Side-chain replacements in a minibinder against a CHAD domain-containing protein

The target was a CHAD domain-containing protein from a Candidatus Woesearchaeota archaeon.

Target sequence: MATLDDAEGFLVGVENTVKELGEKYNSKQSERVLSSHVWMSDYIDGMVKNKVNRLRDALTTLKDKHVGEFRSVTQFDAIITFCNDISKLLNDINTLYRMRSNYVDIKLKFQYNLPQIEDKIKHMRNRFNIIKGQLTKKTFEYEEDTDWF

Starting binder sequence: DEEKKEAYYKAIFAVGSGLEDVDIGIEELEKALDAGEDEDTFMSKLRSLRRKLNDLAETLDGLPESESVREAKEHIELLLKELDELEEKMKNN

Here is the predicted structure of the unmutated complex.
Amino acid sequence: MATLDDAEGFLVGVENTVKELGEKYNSKQSERVLSSHVWMSDYIDGMVKNKVNRLRDALTTLKDKHVGEFRSVTQFDAIITFCNDISKLLNDINTLYRMRSNYVDIKLKFQYNLPQIEDKIKHMRNRFNIIKGQLTKKTFEYEEDTDWF
Amino acid sequence: DEEKKEAYYKAIFAVGSGLEDVDIGIEELEKALDAGEDEDTFMSKLRSLRRKLNDLAETLDGLPESESVREAKEHIELLLKELDELEEKMKNN
Repeated sequence: MATLDDAEGFLVGVENTVKELGEKYNSKQSERVLSSHVWMSDYIDGMVKNKVNRLRDALTTLKDKHVGEFRSVTQFDAIITFCNDISKLLNDINTLYRMRSNYVDIKLKFQYNLPQIEDKIKHMRNRFNIIKGQLTKKTFEYEEDTDWF
Repeated sequence: DEEKKEAYYKAIFAVGSGLEDVDIGIEELEKALDAGEDEDTFMSKLRSLRRKLNDLAETLDGLPESESVREAKEHIELLLKELDELEEKMKNN
């Protein structure tokens, strides 16, 4: 229970930090500022990727604890895969910041990668809600109304 | 610890956001200069941006040394120099 709450906290962290990243990208109009920001690389690594990695690790722990309760295993594996995919997509953006790439290249990478990240987060939330529902029902009532997804 | 790391990253992101706001403000001052804005209004805006840059520098002084802090301080100095140049242009017109 505490580990499930921890995992949801990290998922919320991923959702919020990616939303904030997207809002900052969309609010920037000055090309001089976008192309020289080492602090964006620090934010991506220290906040966004950190939350993604913590979510992945928490779900791995929960998967291991519930190994005998296999209805949720596929959903755990899917979210873990999405976490790894999101980290790779964030690394693409971060590489350009570390290289001090120009505004146009960074803007294009955001245009290509950010929607993919957002889509994977949406799918992670849906699958996490399935896991949460299954574990909650298992605690009180055994698999009564939601046996198919 | 993780709480101190998160506070650092949030602070450096906020400083970066503040620098973006100042850069936009400088672009607006450049347009105002070309449009012939009166000196008193122009200088009021310019002094507001200079104050913001000094506040951001003070925030950075409270943060651990890092490449990001160093880069932000260098950016502040660049923008302060640009404001000085704009002030000189306004007063010489």

Nothing was measured experimentally; all structures and binding effects were computational predictions.

The first step changed binder tyrosine 9 to serine. With this replacement installed, the design was predicted to be inferior to the incumbent, the best design so far, here the starting sequence. Tyr9, in helix 1, had rested against target Asp42, Gly46 and Met47, whereas the variant could not be placed reliably on the target. Glycine leaves an open patch on a helix, and serine was probably too small to cover it as the ring had.

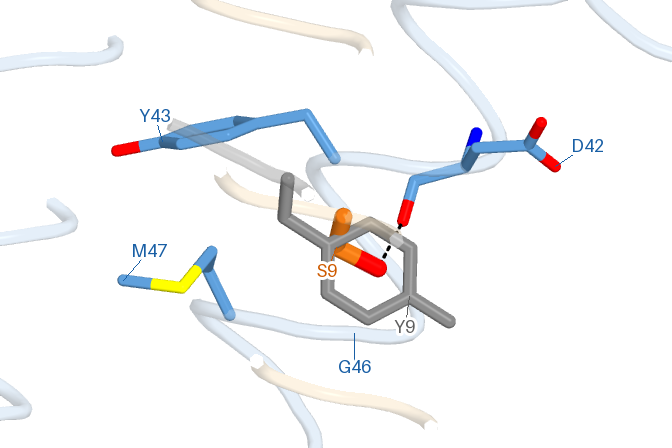
Binder tyrosine 9 to serine beside target Asp42, Tyr43, Gly46 and Met47, with the old side chain gray, the new one orange and target residues blue. Throughout, dashed lines are the polar contacts of just the one model drawn; the text counts only contacts that most of the models share.

The next step changed serine 17 to threonine, also in helix 1. Once it was introduced, the modelled interaction weakened. Binder Ser17 had only grazed target Lys24, and the variant had no dependable bound structure, so the contacts did not explain the loss.

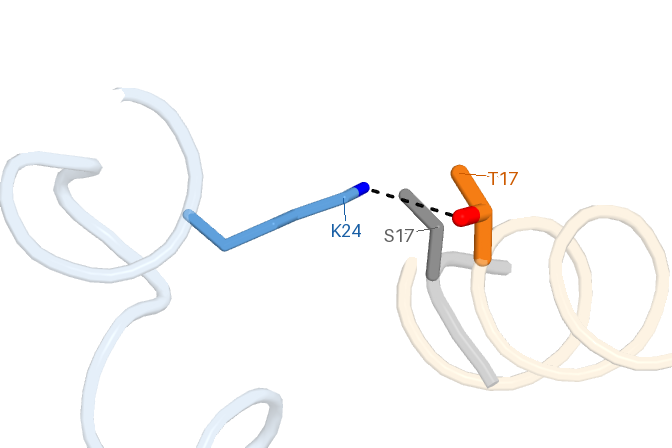
Binder serine 17 to threonine beside target Lys24.

The tyrosine 9 to methionine variant of the binder lost predicted affinity. Its position on the target was uncertain. Methionine is sizeable and hydrophobic but flexible, which suggested that the surface around target Gly46 and Met47 preferred a flat, rigid ring.

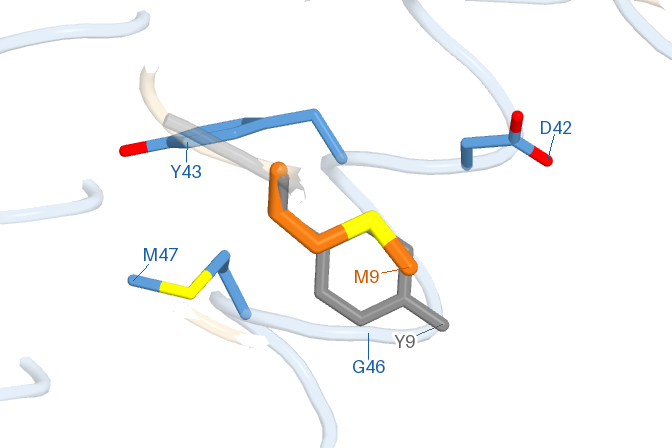
Binder tyrosine 9 to methionine beside target Asp42, Tyr43, Gly46 and Met47.

Carrying glutamate 27 to isoleucine in helix 1, the binder was expected to be weaker than the incumbent. Glu27 had formed a hydrogen bond with target Ser30, which an isoleucine side chain cannot do. A hydrophobic group may have suited this polar spot poorly, although no reliable complex emerged to show it.

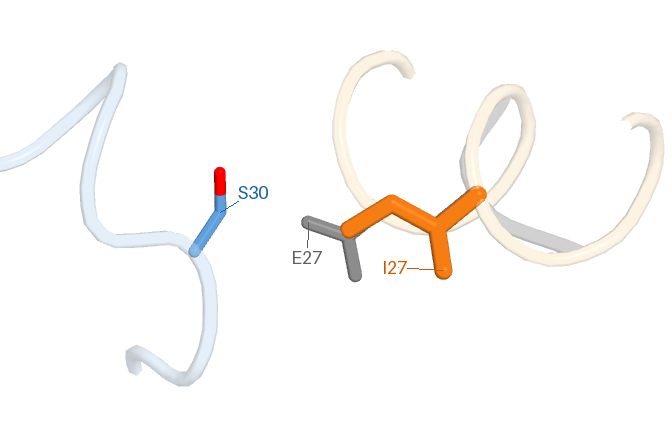
Binder glutamate 27 to isoleucine near target Ser30, with the variant superimposed on the earlier design's pose.

Taken alone, glutamate 67 to threonine, in binder helix 3, was predicted to leave binding about as tight as the incumbent's. Threonine preserved the packing against target Val38 but gave up the salt bridge to target Arg100. That charge pair apparently contributed little.

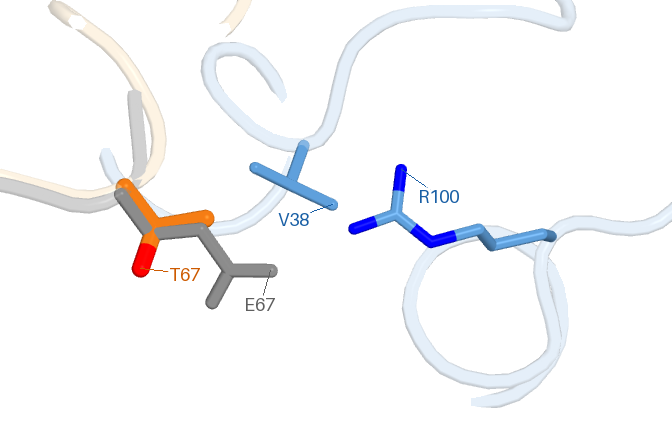
Binder glutamate 67 to threonine beside target Val38 and Arg100.

With glutamate 20 to glutamine installed in helix 1, the binder was computed to be roughly equivalent to the incumbent. Binder Glu20 had lain against target Val33; the neutral amide instead met target Gln29 and hydrogen-bonded to the backbone of Lys28. Elsewhere, binder Ser17 settled against target Lys24, while binder Phe13 left target Met40. These exchanges seemed to balance, and the replacement was not kept.

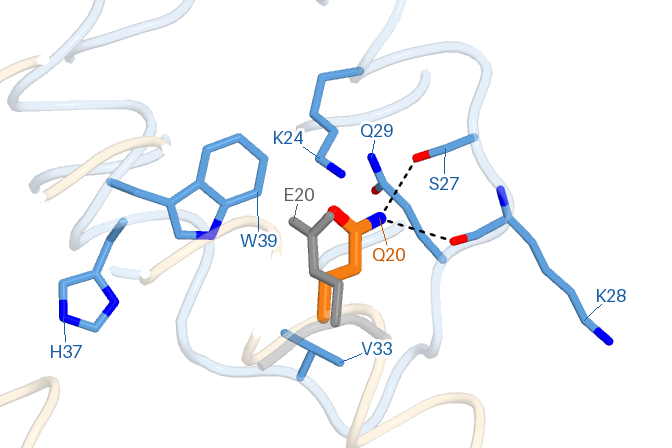
Binder glutamate 20 to glutamine amid target residues including Lys24, Lys28, Gln29 and Val33.

Once phenylalanine 13 to valine was introduced into binder helix 1, the predicted interaction weakened. The ring had reached target Lys24, Met40 and Tyr43, and no trustworthy bound arrangement was found without it. A short, branched side chain probably could not span that surface. The starting design remained the incumbent.

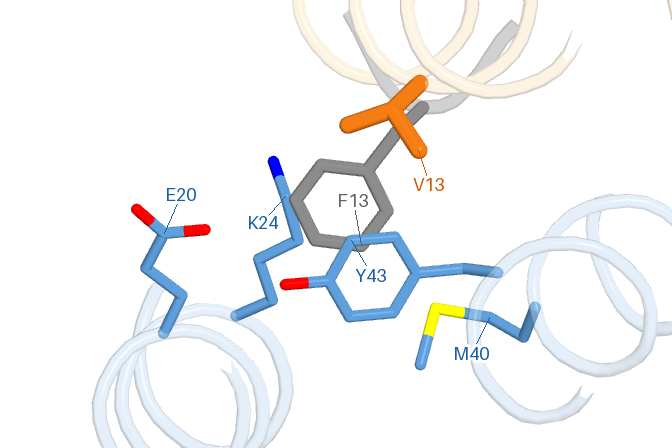
Binder phenylalanine 13 to valine beside target Glu20, Lys24, Met40 and Tyr43.

The histidine 75 to isoleucine variant, altered in binder helix 3, gained predicted affinity and became the incumbent. His75 had merely brushed target Val33, whereas Ile75 packed against target Trp39. A hydrocarbon side chain plausibly suited this largely nonpolar neighborhood better than a polar imidazole. The hydrogen bond from binder Glu27 to target Ser30 disappeared, so that bond alone was unlikely to explain the earlier result at position 27.

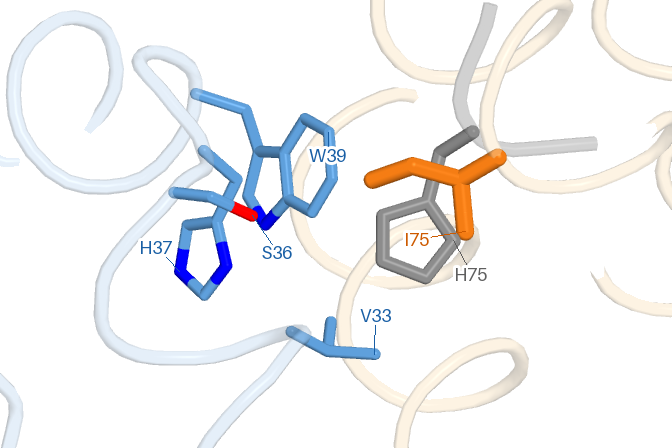
Binder histidine 75 to isoleucine beside target Val33, Ser36, His37 and Trp39.

Carrying glutamate 82 to aspartate in helix 3, the binder was expected to differ little from the incumbent. The shorter acid still formed the salt bridge with target Arg32, suggesting that exact reach was unimportant. Glu82 was retained.

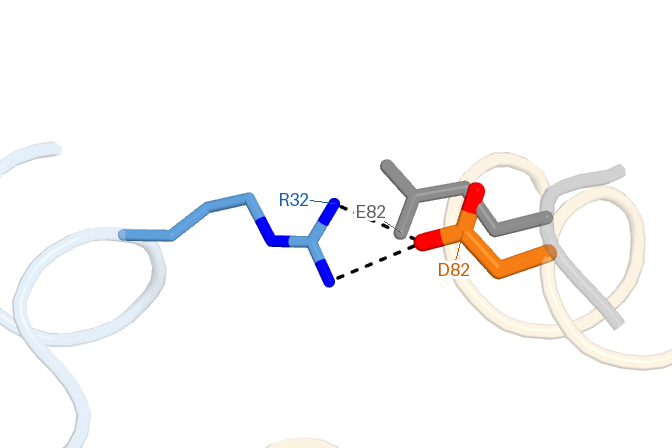
Binder glutamate 82 to aspartate beside target Arg32.

Taken alone on the Ile75 background, tyrosine 9 to serine was predicted to make the binder hold less tightly. Ser9 hydrogen-bonded to the backbone of target Asp42 and touched Gly46 and Met47. Binder Tyr8 now engaged target Asp42 as well, while binder Glu2 lost its salt bridge to target Arg54. The new contacts apparently could not make up for the missing ring and charge pair.

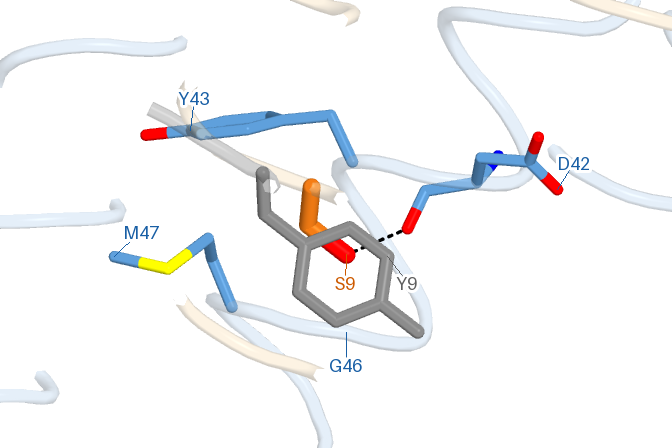
Binder tyrosine 9 to serine beside target Asp42, Tyr43, Gly46 and Met47.

With alanine 72 to leucine installed in helix 3, the binder was predicted to be far superior, and this design, which retained Ile75, became the incumbent. Both alanine and leucine contacted target Trp39, but leucine probably buried much more of the broad indole than a methyl group could.

Helix 1 adjusted too. Binder Tyr9 gained a hydrogen bond to target Asp42, and binder Phe13 exchanged target Met40 for target Glu20 and Leu21. Binder Glu67 and Glu71 lost their salt bridges to target Arg100, again suggesting that these were dispensable.

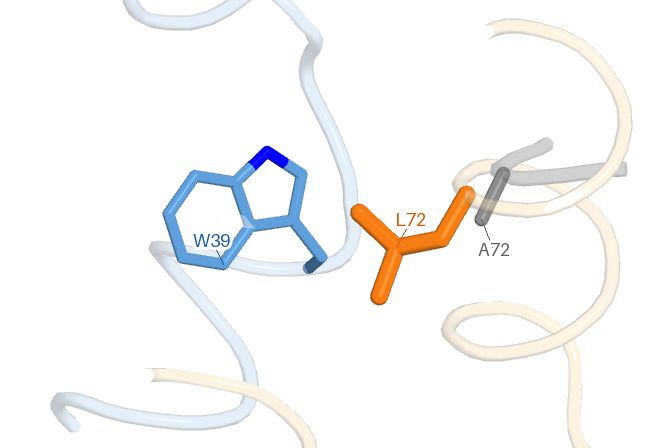
Binder alanine 72 to leucine beside target Trp39.

Once tyrosine 9 to histidine was introduced into this binder, the modelled interaction weakened. Histidine kept tyrosine's partners, target Asp42, Tyr43, Gly46 and Met47, and even added a hydrogen bond to the Asp42 backbone. However, binder Phe13 parted from target Lys24, and binder Glu28 lost its salt bridge to target Lys28. The smaller, more polar ring may have seated helix 1 less well.

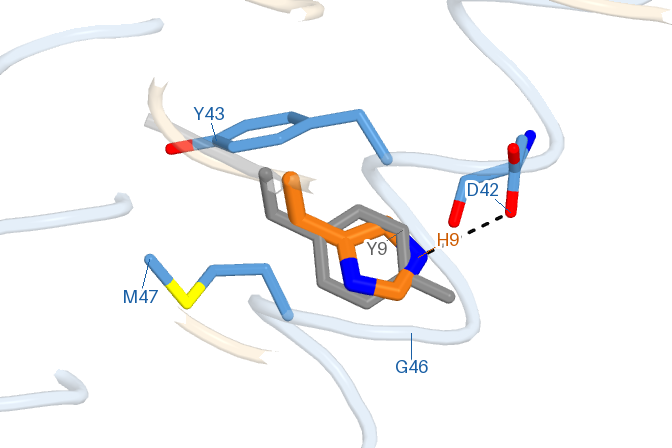
Binder tyrosine 9 to histidine beside target Asp42, Tyr43, Gly46 and Met47.

The isoleucine 12 to histidine variant, altered in binder helix 1, lost a great deal of predicted affinity. His12 still lay against target Trp39, as Ile12 had, but presumably brought polar nitrogens into a hydrophobic cluster. Binder Tyr9 lost its hydrogen bond to target Asp42, binder Phe13 lost target Leu21, and binder Ser68 shifted its packing from target Asp42 to Val38. A poor fit at the tryptophan thus seemed to disturb the surrounding interface.

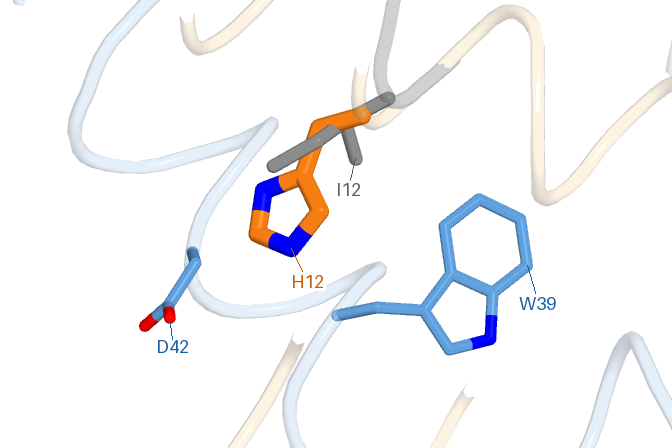
Binder isoleucine 12 to histidine beside target Trp39 and Asp42.

Carrying isoleucine 75 to valine, the binder was expected to be weaker than the incumbent. By this stage Ile75 made only glancing contact with target Val33 and Ser36, as did valine, so the direct contacts did not explain the difference. The distant salt bridge from binder Glu28 to target Lys28 was lost, perhaps because the smaller side chain altered how the helices sat.

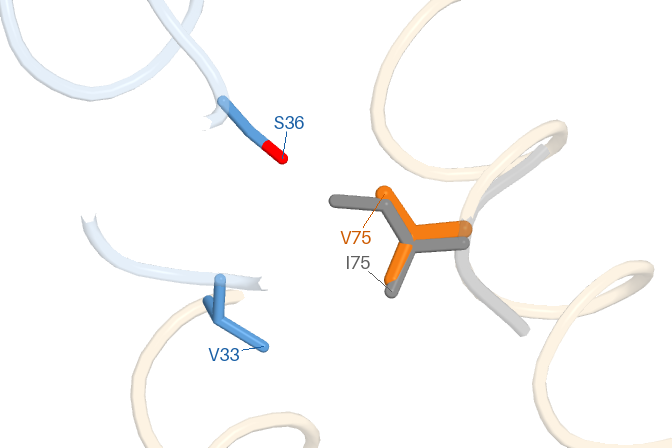
Binder isoleucine 75 to valine beside target Val33 and Ser36.

Taken alone on the background containing Leu72, glutamate 82 to aspartate was predicted to leave binding about as tight as before. The salt bridge to target Arg32 persisted, and binder Leu79 lost contact with that arginine at no evident cost. The incumbent stood.

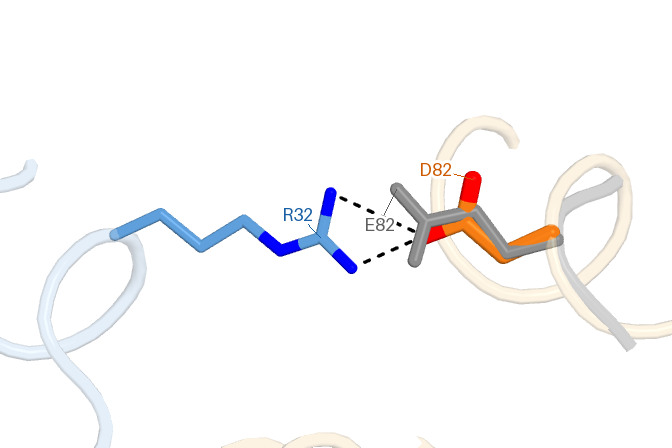
Binder glutamate 82 to aspartate beside target Arg32.

The best design overall combined histidine 75 to isoleucine with alanine 72 to leucine. It was predicted to bind far better than the starting design, and its interface was modelled with confidence.

Final binder sequence: DEEKKEAYYKAIFAVGSGLEDVDIGIEELEKALDAGEDEDTFMSKLRSLRRKLNDLAETLDGLPESESVRELKEIIELLLKELDELEEKMKNN

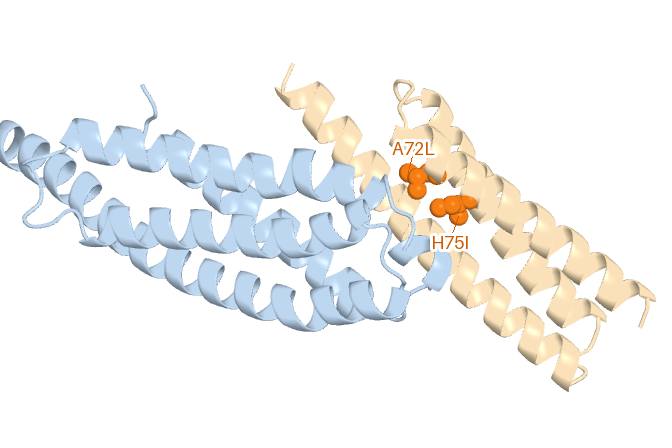
The whole final complex, with the target pale blue, the binder pale orange and the side chains that differ from the start as orange spheres.

The predictions favored, above all, hydrophobic packing around target Trp39, supplied by isoleucine at binder position 12 and leucine at 72. Nearby, at 75, isoleucine was preferred to histidine or valine. They also favored large aromatic side chains on helix 1: Tyr9 lying across target Tyr43, Gly46 and Met47 while hydrogen-bonding to Asp42, and Phe13 against target Glu20, Leu21, Lys24 and Tyr43.

Around this center, binder acids paired with target Lys24, Lys28, Arg32, Lys51 and Arg54, and there was some latitude, since binder positions 20, 67 and 82 accepted glutamine, threonine and aspartate respectively. The replacements to avoid, by these predictions, were threonine at binder position 17, isoleucine at 27, smaller side chains at 9 and 13, and especially polar histidine at 12, against the target's tryptophan.